Q: The target is a bacterial DUF1963 domain-containing protein, with this sequence: MVTLLLHAPAPDEHAAQTRFGGLPLVPADAPFTWPCCATCEQPMQFQGQIGVEATADRPAGLLLVFMCQNDPGCCDEWDANEGGNFALFVPAGPLTLAEPPATGLTLRETTNGARTQEQDAEDYETARRQWCEHTGQPGRQVLGQLHGAPSWLQADETPACPACGAPMHLAAQLEEGPDAHTAMNFGGGCAYLFQCAHHAGQVKFLWQC

The starting design is a 73-residue minibinder: REEIVERVVQILLRQFRKYDLDEDDLDLFDNFDIHVEVTDDNIKIEVKLPDFTYRVNVDLKKDRKFRMRRVNR

Predicted starting complex, target first:
């Protein structure tokens, strides 16, 4: 069983739902510092927020993803550990839209939402192909998958949790997006968002192509 | 070197299929420029398309994984 992410119109900007582009939703009751790239020291671009349901060990919330786009290819922005991207967990609660700093390439040009659909398939690639064949919809409408097993384009790069050393769990695998001109920049490949099963605040992001 | 070019071609073909580009759309790419620079330390490839550019840099002194990325321009 694969949970597909499928293109949908953007939700209301204040809705705590999956959304690519727009302004990030952050906790209203705490200061938020917009993340900066460890290499170039400029603010990173907000890619999107992924809605996650509560589990026995973690409340529902949003996983936010930032990735440096100030000088593509020069800041190791694909790497889970080099500081060219930043992912964080925002638990359910009072939220507000964060304004970007005045510098850096901080926002995407377009905004869209996503909806989910369960697909009876053994893996993501099969699920994506089946969905496109059954619906007649183009591949660009599939935005990725939630949870499950990563479909790696290169080697298995599952990160270890910095707090406990355990292998982290896939929260989402992401395609670049529905429009080639405004898509996220994963080099024509996929991104992978991981969260620790035991430490909800430990979130990692990487991409392969 | 040959593996890197082949990988770039496969990524481009995957992009074309993803965005539903067909054989007629290839005429829009007839004028794309490919620039390759090879030094002792690096292989750099730049594929310029009408709307955007892909860049590849492989550091031959480091065992770095292949990464292509889209750039503005």
């Amino acid at each position: 069983m694969v949970t597909l992410l499928l293109h949908a119109p953007a939700p209301d900007e204040h809705a705590a739902q999956t959304r690519f582009g727009g302004l990030p939703l952050v906790p209203a009751d705490a200061p938020f510092t917009w993340p900066c790239c460890a290499t170039c020291e400029q603010p990173m671009q907000f890619q999107g927020q992924i809605g996650v349901e509560a589990t026995a060990d973690r409340p529902a919330g949003l996983l936010l993803v930032f990735m440096c786009q100030n000088d593509p290819g020069c800041c190791d922005e694909w790497d889970a550990n080099e500081g060219g991207n930043f992912a964080l967990f925002v638990p359910a609660g009072p939220l507000t839209l964060a304004e970007p700093p005045a510098t850096g390439l901080t926002l995407r040009e377009t905004t869209n939402g996503a909806r989910t659909q369960e697909q009876d398939a053994e893996d993501y690639e099969t699920a994506r192909r089946q969905w496109c064949e059954h619906t007649g919809q183009p591949g660009r409408q599939v935005l990725g998958q939630l949870h499950g097993a990563p479909s790696w384009l290169q080697a298995d790069e599952t990160p270890a949790c910095p707090a406990c050393g355990a292998p982290m769990h896939l929260a989402a695998q992401l395609e670049e997006g529905p429009d080639a001109h405004t898509a996220m920049n994963f080099g024509g490949g996929c991104a992978y968002l991981f969260q620790c099963a035991h430490h909800a605040g430990q979130v990692k992001f990487l991409w392969q192509c | 070197r040959e593996e890197i070019v082949e990988r770039v071609v496969q990524i481009l073909l995957r992009q074309f299929r993803k965005y539903d580009l067909d054989e007629d759309d290839l005429d829009l790419f007839d004028n794309f420029d490919i620039h390759v620079e090879v030094t002792d330390d690096n292989i750099k490839i730049e594929v310029k398309l009408p709307d955007f550019t892909y860049r590849v840099n492989v550091d031959l002194k480091k065992d770095r994984k292949f990464r292509m990325r889209r750039v503005n321009r």

What is the site like?

A: It is mostly loops, offering exposed backbone, acidic residues such as Asp71 and Glu176, and the rings of Trp78 and Trp207. The binder meets it mainly with helix 1 and strand 4. All structures and binding effects here are computed predictions, not measurements.

Q: Is predicted binding preserved, improved, or reduced following Y19F and F52Y in the binder?

A: Reduced. In helix 1, Tyr19 hydrogen-bonds to the target's Gly177 backbone, and phenylalanine lacks the necessary hydroxyl. That may matter, but the candidate cannot be placed reliably, and neither mutation is isolated.

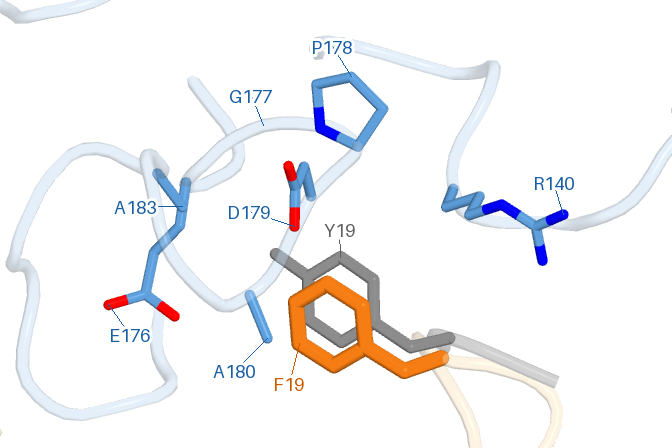
Y19F near target Gly177 and Pro178, with the old side chain gray, the new one orange and target residues blue. Each close-up shows one of several predicted models, with close polar atoms joined by dashes; the text follows the consensus of the predictions, so the two can differ.

Q: Do R67H and R69T, in strand 4, reduce predicted affinity?

A: No, they raise it, making this the parent, the design that further mutations build on. His67 trades a salt bridge with target Glu157 for a hydrogen bond to Trp78. Thr69 adds contacts with both target tryptophans and bonds to the Gly73 backbone, suggesting that compact polar groups fit here. Binder Arg55 also gains a salt bridge to target Asp71.

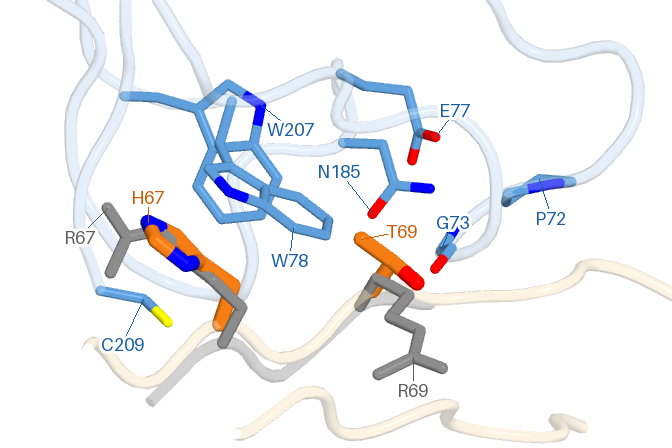
R67H and R69T beside target Gly73, Trp78 and Trp207.

Q: Is the computed effect of Q15Y and H67F on affinity positive, negative, or null?

A: Negative. Phe67 still lies against the tryptophans but cannot hydrogen-bond to target Trp78, while Tyr15 loses glutamine's bond to target Glu176 and only grazes the surface. Either loss could contribute.

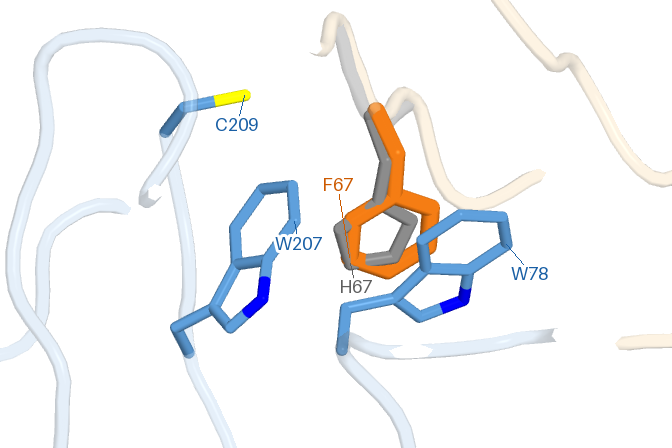
H67F beside target Trp78 and Trp207.

Q: How does modelled binding fare following Y19H and R55K?

A: It is greatly reduced, with no dependable placement. In the parent, Tyr19 rests along the target's Pro178 loop, and Arg55, in strand 3, holds target Asp71 and Pro72. The shorter replacements may not reproduce those contacts.

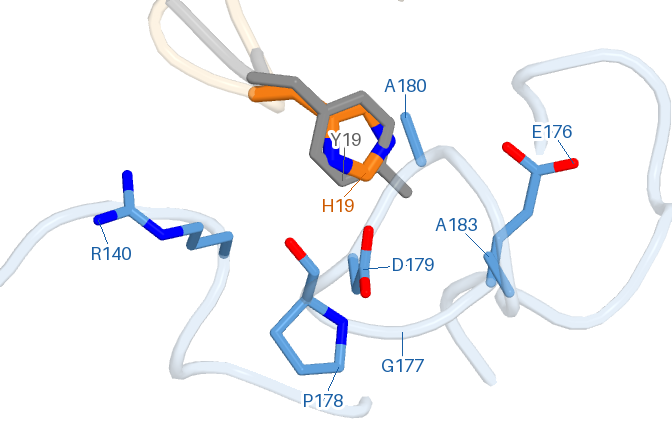
Y19H near target Gly177, Pro178 and Asp179.

Q: Do Q15Y and Y19M lower the expected affinity?

A: Yes, they lower it. Tyr15 settles against target Ala180 and Gly188 but lacks glutamine's bond to Glu176. Met19 keeps much of tyrosine's packing without the bond to target Gly177, so packing alone seems insufficient.

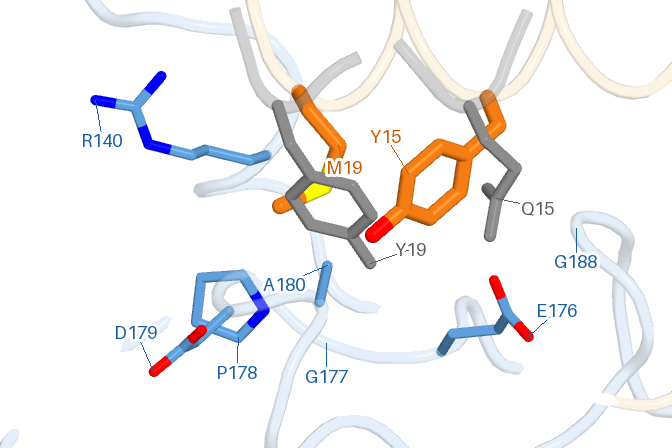
Q15Y and Y19M near target Arg140, Pro178, Ala180 and Gly188.

Q: What is the predicted effect of M68F and T69S?

A: Negative. Position 68, previously in faint contact, gains a backbone bond to target Gly187. However, Ser69 retains only target Pro72 among threonine's partners, perhaps because threonine's methyl group helps seat the residue.

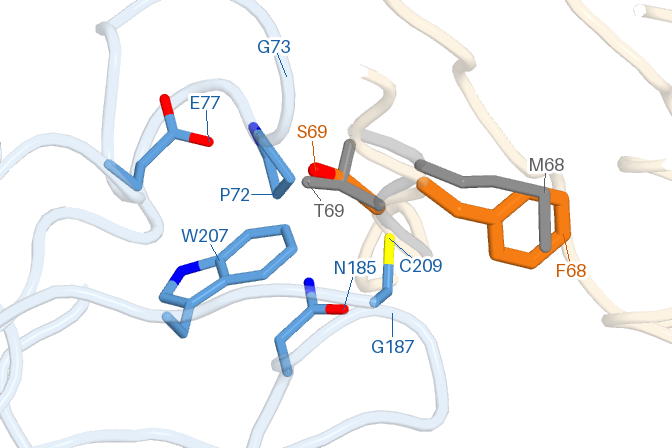
M68F and T69S near target Pro72, Gly187 and Trp207.

Q: Is computed binding preserved, improved, or reduced following R7E and R73L?

A: Improved, and this becomes the parent. Glu7, in helix 1, loses arginine's bond to the target's Cys209 backbone, and the terminal position 73 makes no lasting contact either way, so their own contacts don't explain the gain. Elsewhere, binder Tyr19 replaces Gln15 in bonding to target Glu176.

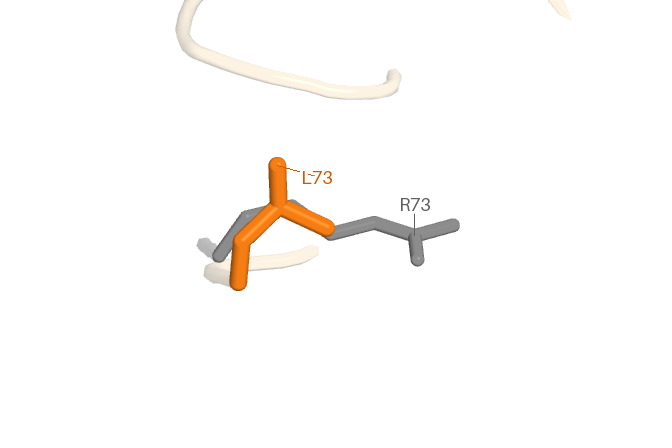
R73L, with no target residue close enough to draw.

Q: Do Y19L and H67L reduce modelled affinity?

A: Yes, sharply, and no reliable complex emerges. Leucine's side chain cannot supply the hydrogen bonds that Tyr19 makes to target Glu176 and Gly177, or that His67 makes to target Trp78, which is a plausible cause.

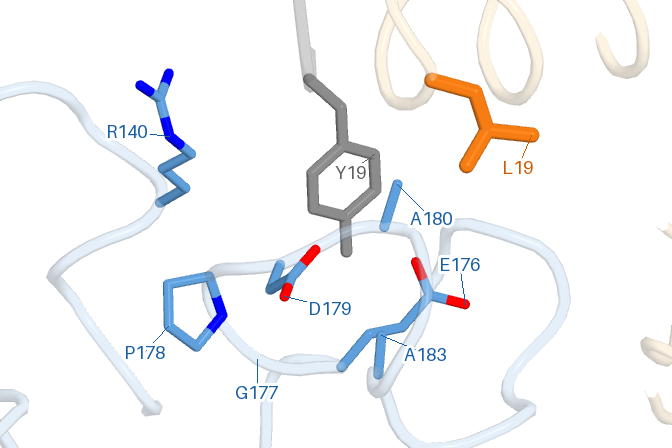
Y19L laid onto the parent's pose, near target Glu176 and Gly177.

Q: Is the expected effect of D20E and H67F positive, negative, or null?

A: Strongly negative. Loop residue 20 keeps its salt bridge to target Arg140. Phe67 keeps its packing but loses the hydrogen bonds to target Trp78 and the Trp207 backbone. That again suggests a need for a polar ring, though other contacts disappear too and D20E may contribute.

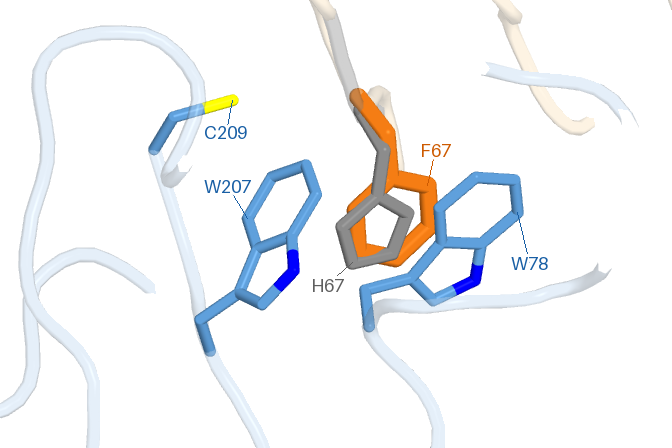
H67F beside target Trp78, Trp207 and Cys209.

Q: What happens to predicted binding following N57T and R70I?

A: It is roughly preserved, and the parent stays. Thr57, in strand 3, reproduces asparagine's contacts with target Gly73 and Trp78. Ile70 loses a bond to target Ala183 but still holds Asn185 through its own backbone, which needs no arginine.

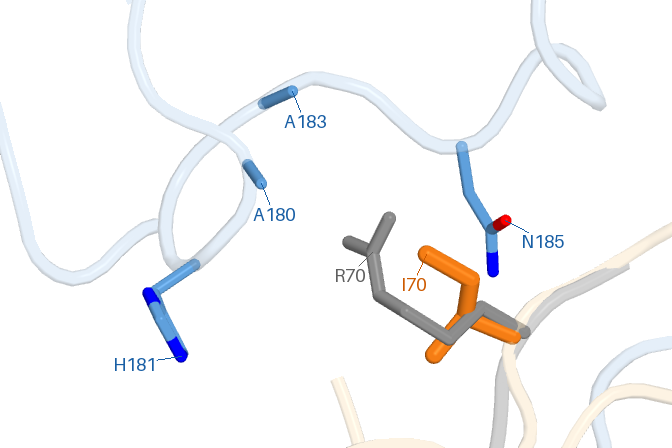
R70I near target His181, Ala183 and Asn185.

Q: Do L21F and R55H reduce computed affinity?

A: Yes, greatly. His55 loses the salt bridge to target Asp71 and the bond to the Pro72 backbone, probably because histidine is shorter and mostly uncharged. Loop residue Phe21 merely brushes target Ala180, where leucine sits snugly.

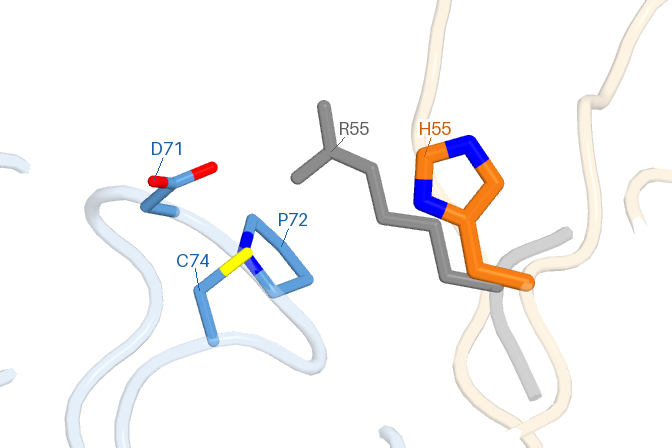
R55H near target Asp71, Pro72 and Cys74.

Q: Which way do Q15F and P50K move modelled affinity?

A: Upward, and both are carried forward. Where the parent's Gln15 hardly engages, Phe15 covers target Ala180 and Gly188, small residues that plausibly leave room for a ring. Binder Lys18 also gains a salt bridge to target Glu175. Loop position 50 has no stable contact before or after, but an indirect contribution remains possible.

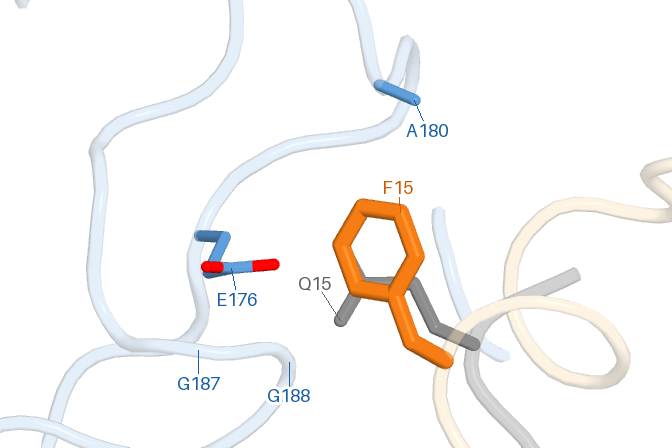
Q15F near target Ala180 and Gly188.

Q: Is expected binding preserved, improved, or reduced following V36I and T69Q?

A: Preserved, more or less, so neither is kept. Position 36, in strand 1, stays off the interface. The new glutamine retains much of threonine's packing and the bond to target Gly73, and reaches the target's own Gln69 without evident benefit.

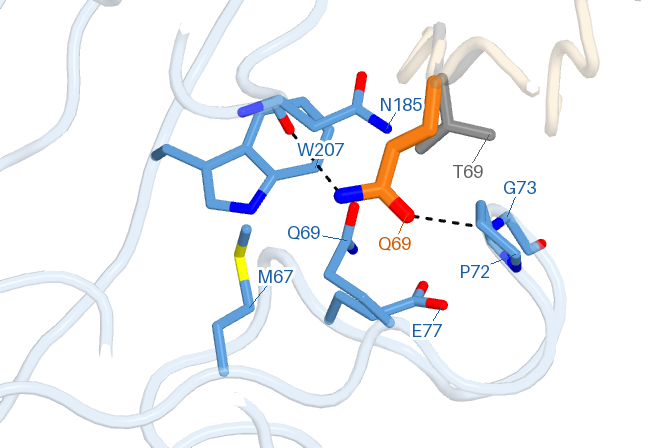
T69Q near target Gln69, Gly73 and Asn185.

Q: Do I11L and K61T reduce predicted affinity?

A: No, they leave it about as is, and the parent stands. Leu11, in helix 1, gains contact with target Cys209, while binder Phe15 loses target Gly188, possibly an even trade. Loop position 61 remains unengaged.

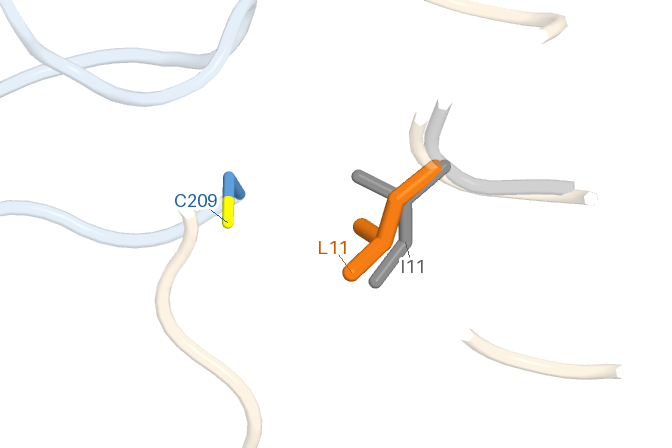
I11L beside target Cys209.

Q: Is the modelled effect of K18L and Y19W positive, negative, or null?

A: Strongly negative. Leu18 still touches target Gly188 but forfeits the salt bridge to Glu175. Trp19 lies against the target loop without tyrosine's hydrogen bonds. Hydrophobic bulk seems a poor substitute for these polar links.

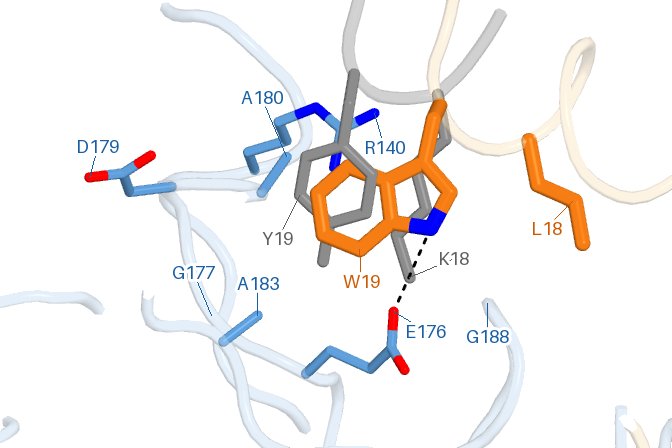
K18L and Y19W near target Glu176, Ala180 and Gly188.

Q: How does computed binding respond to R55N and M68T?

A: It falls steeply. In the parent, Arg55 pairs with target Asp71, and Met68 meets target Gly187 through packing and a backbone bond. Asparagine removes the charge, but the candidate's placement is too uncertain to show what fails.

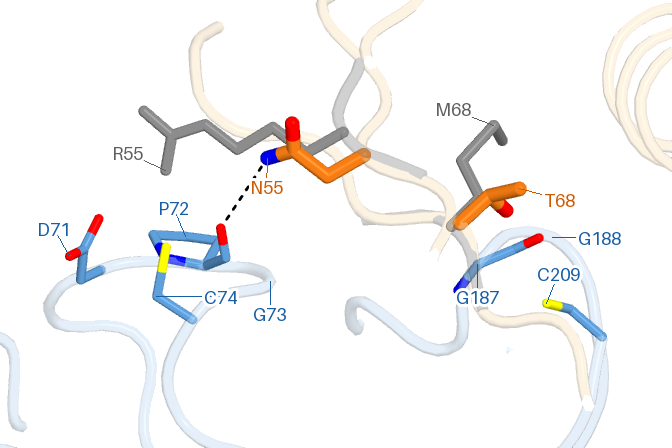
R55N and M68T near target Asp71, Pro72 and Gly187.

Q: Do Y19I and R55I reduce expected affinity?

A: Yes, by a wide margin. Ile19 holds none of tyrosine's contacts, and Ile55 rests on target Gly73 instead of bonding to Asp71 and Pro72. The binder also shifts, suggesting that the original pair helps anchor it.

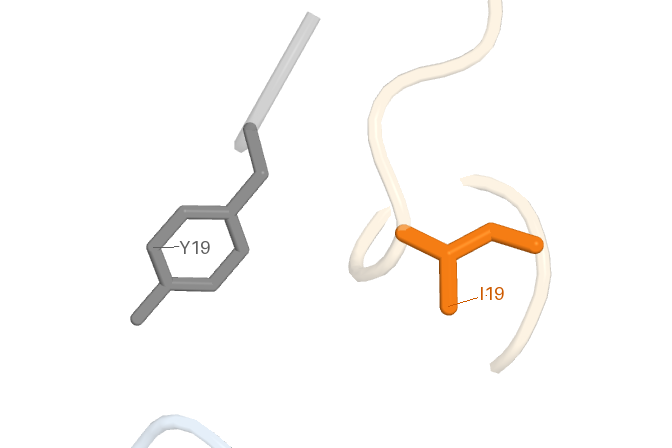
Y19I, with the parent laid onto the new pose and no target residue close enough to draw.

Q: What is the effect of F52R and R55N on predicted affinity?

A: Negative. In strand 3, Arg52 gives up phenylalanine's packing against target Ala180 and His181. Asn55 keeps the bond to target Pro72 but not the Asp71 salt bridge. Either loss could be responsible.

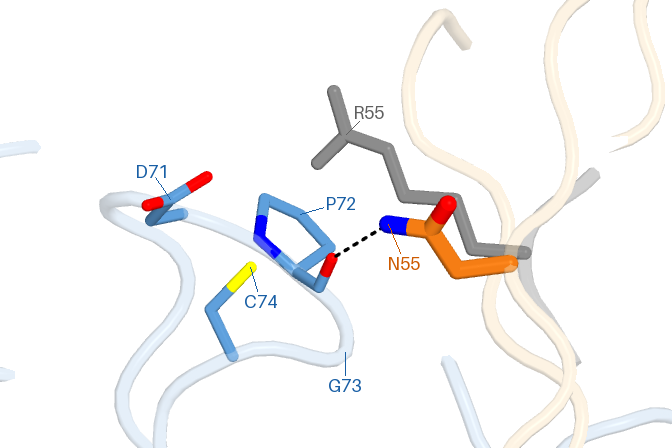
R55N near target Asp71 and Pro72.

Q: Which design comes out best overall?

A: The one carrying R7E, Q15F, P50K, R67H, R69T and R73L. It is predicted to bind far better than the start, with a confidently modelled interface.

Its sequence is: REEIVEEVVQILLRFFRKYDLDEDDLDLFDNFDIHVEVTDDNIKIEVKLKDFTYRVNVDLKKDRKFHMTRVNL

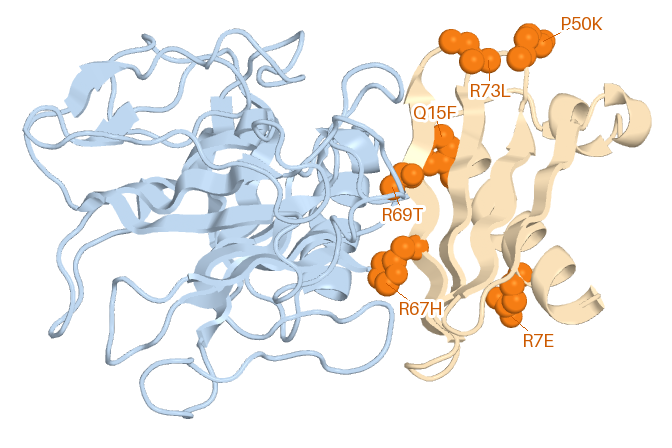
The final complex, with the target pale blue, the binder pale orange and side chains that differ from the start as orange spheres.

Q: What does this target want from a binder?

A: On helix 1, the predictions favor Phe15 over target Ala180 and Gly188, a positive Lys18 by target Glu175, and Tyr19, whose ring packs while its hydroxyl can bond to target Glu176 and Gly177. On strand 3, they favor Phe52 against target His181 and a long, charged Arg55 reaching target Asp71.

On strand 4, they favor histidine's polar ring at 67 beside the target's tryptophans, backbone bonds from 68 and 70, and a residue at 69 that both packs and hydrogen-bonds, such as threonine or glutamine.

They disfavor replacing binder Tyr19 or Arg55, making 18 or 67 purely hydrophobic, or shrinking 69 to serine. Because the mutations come in pairs, each single-position preference is an inference.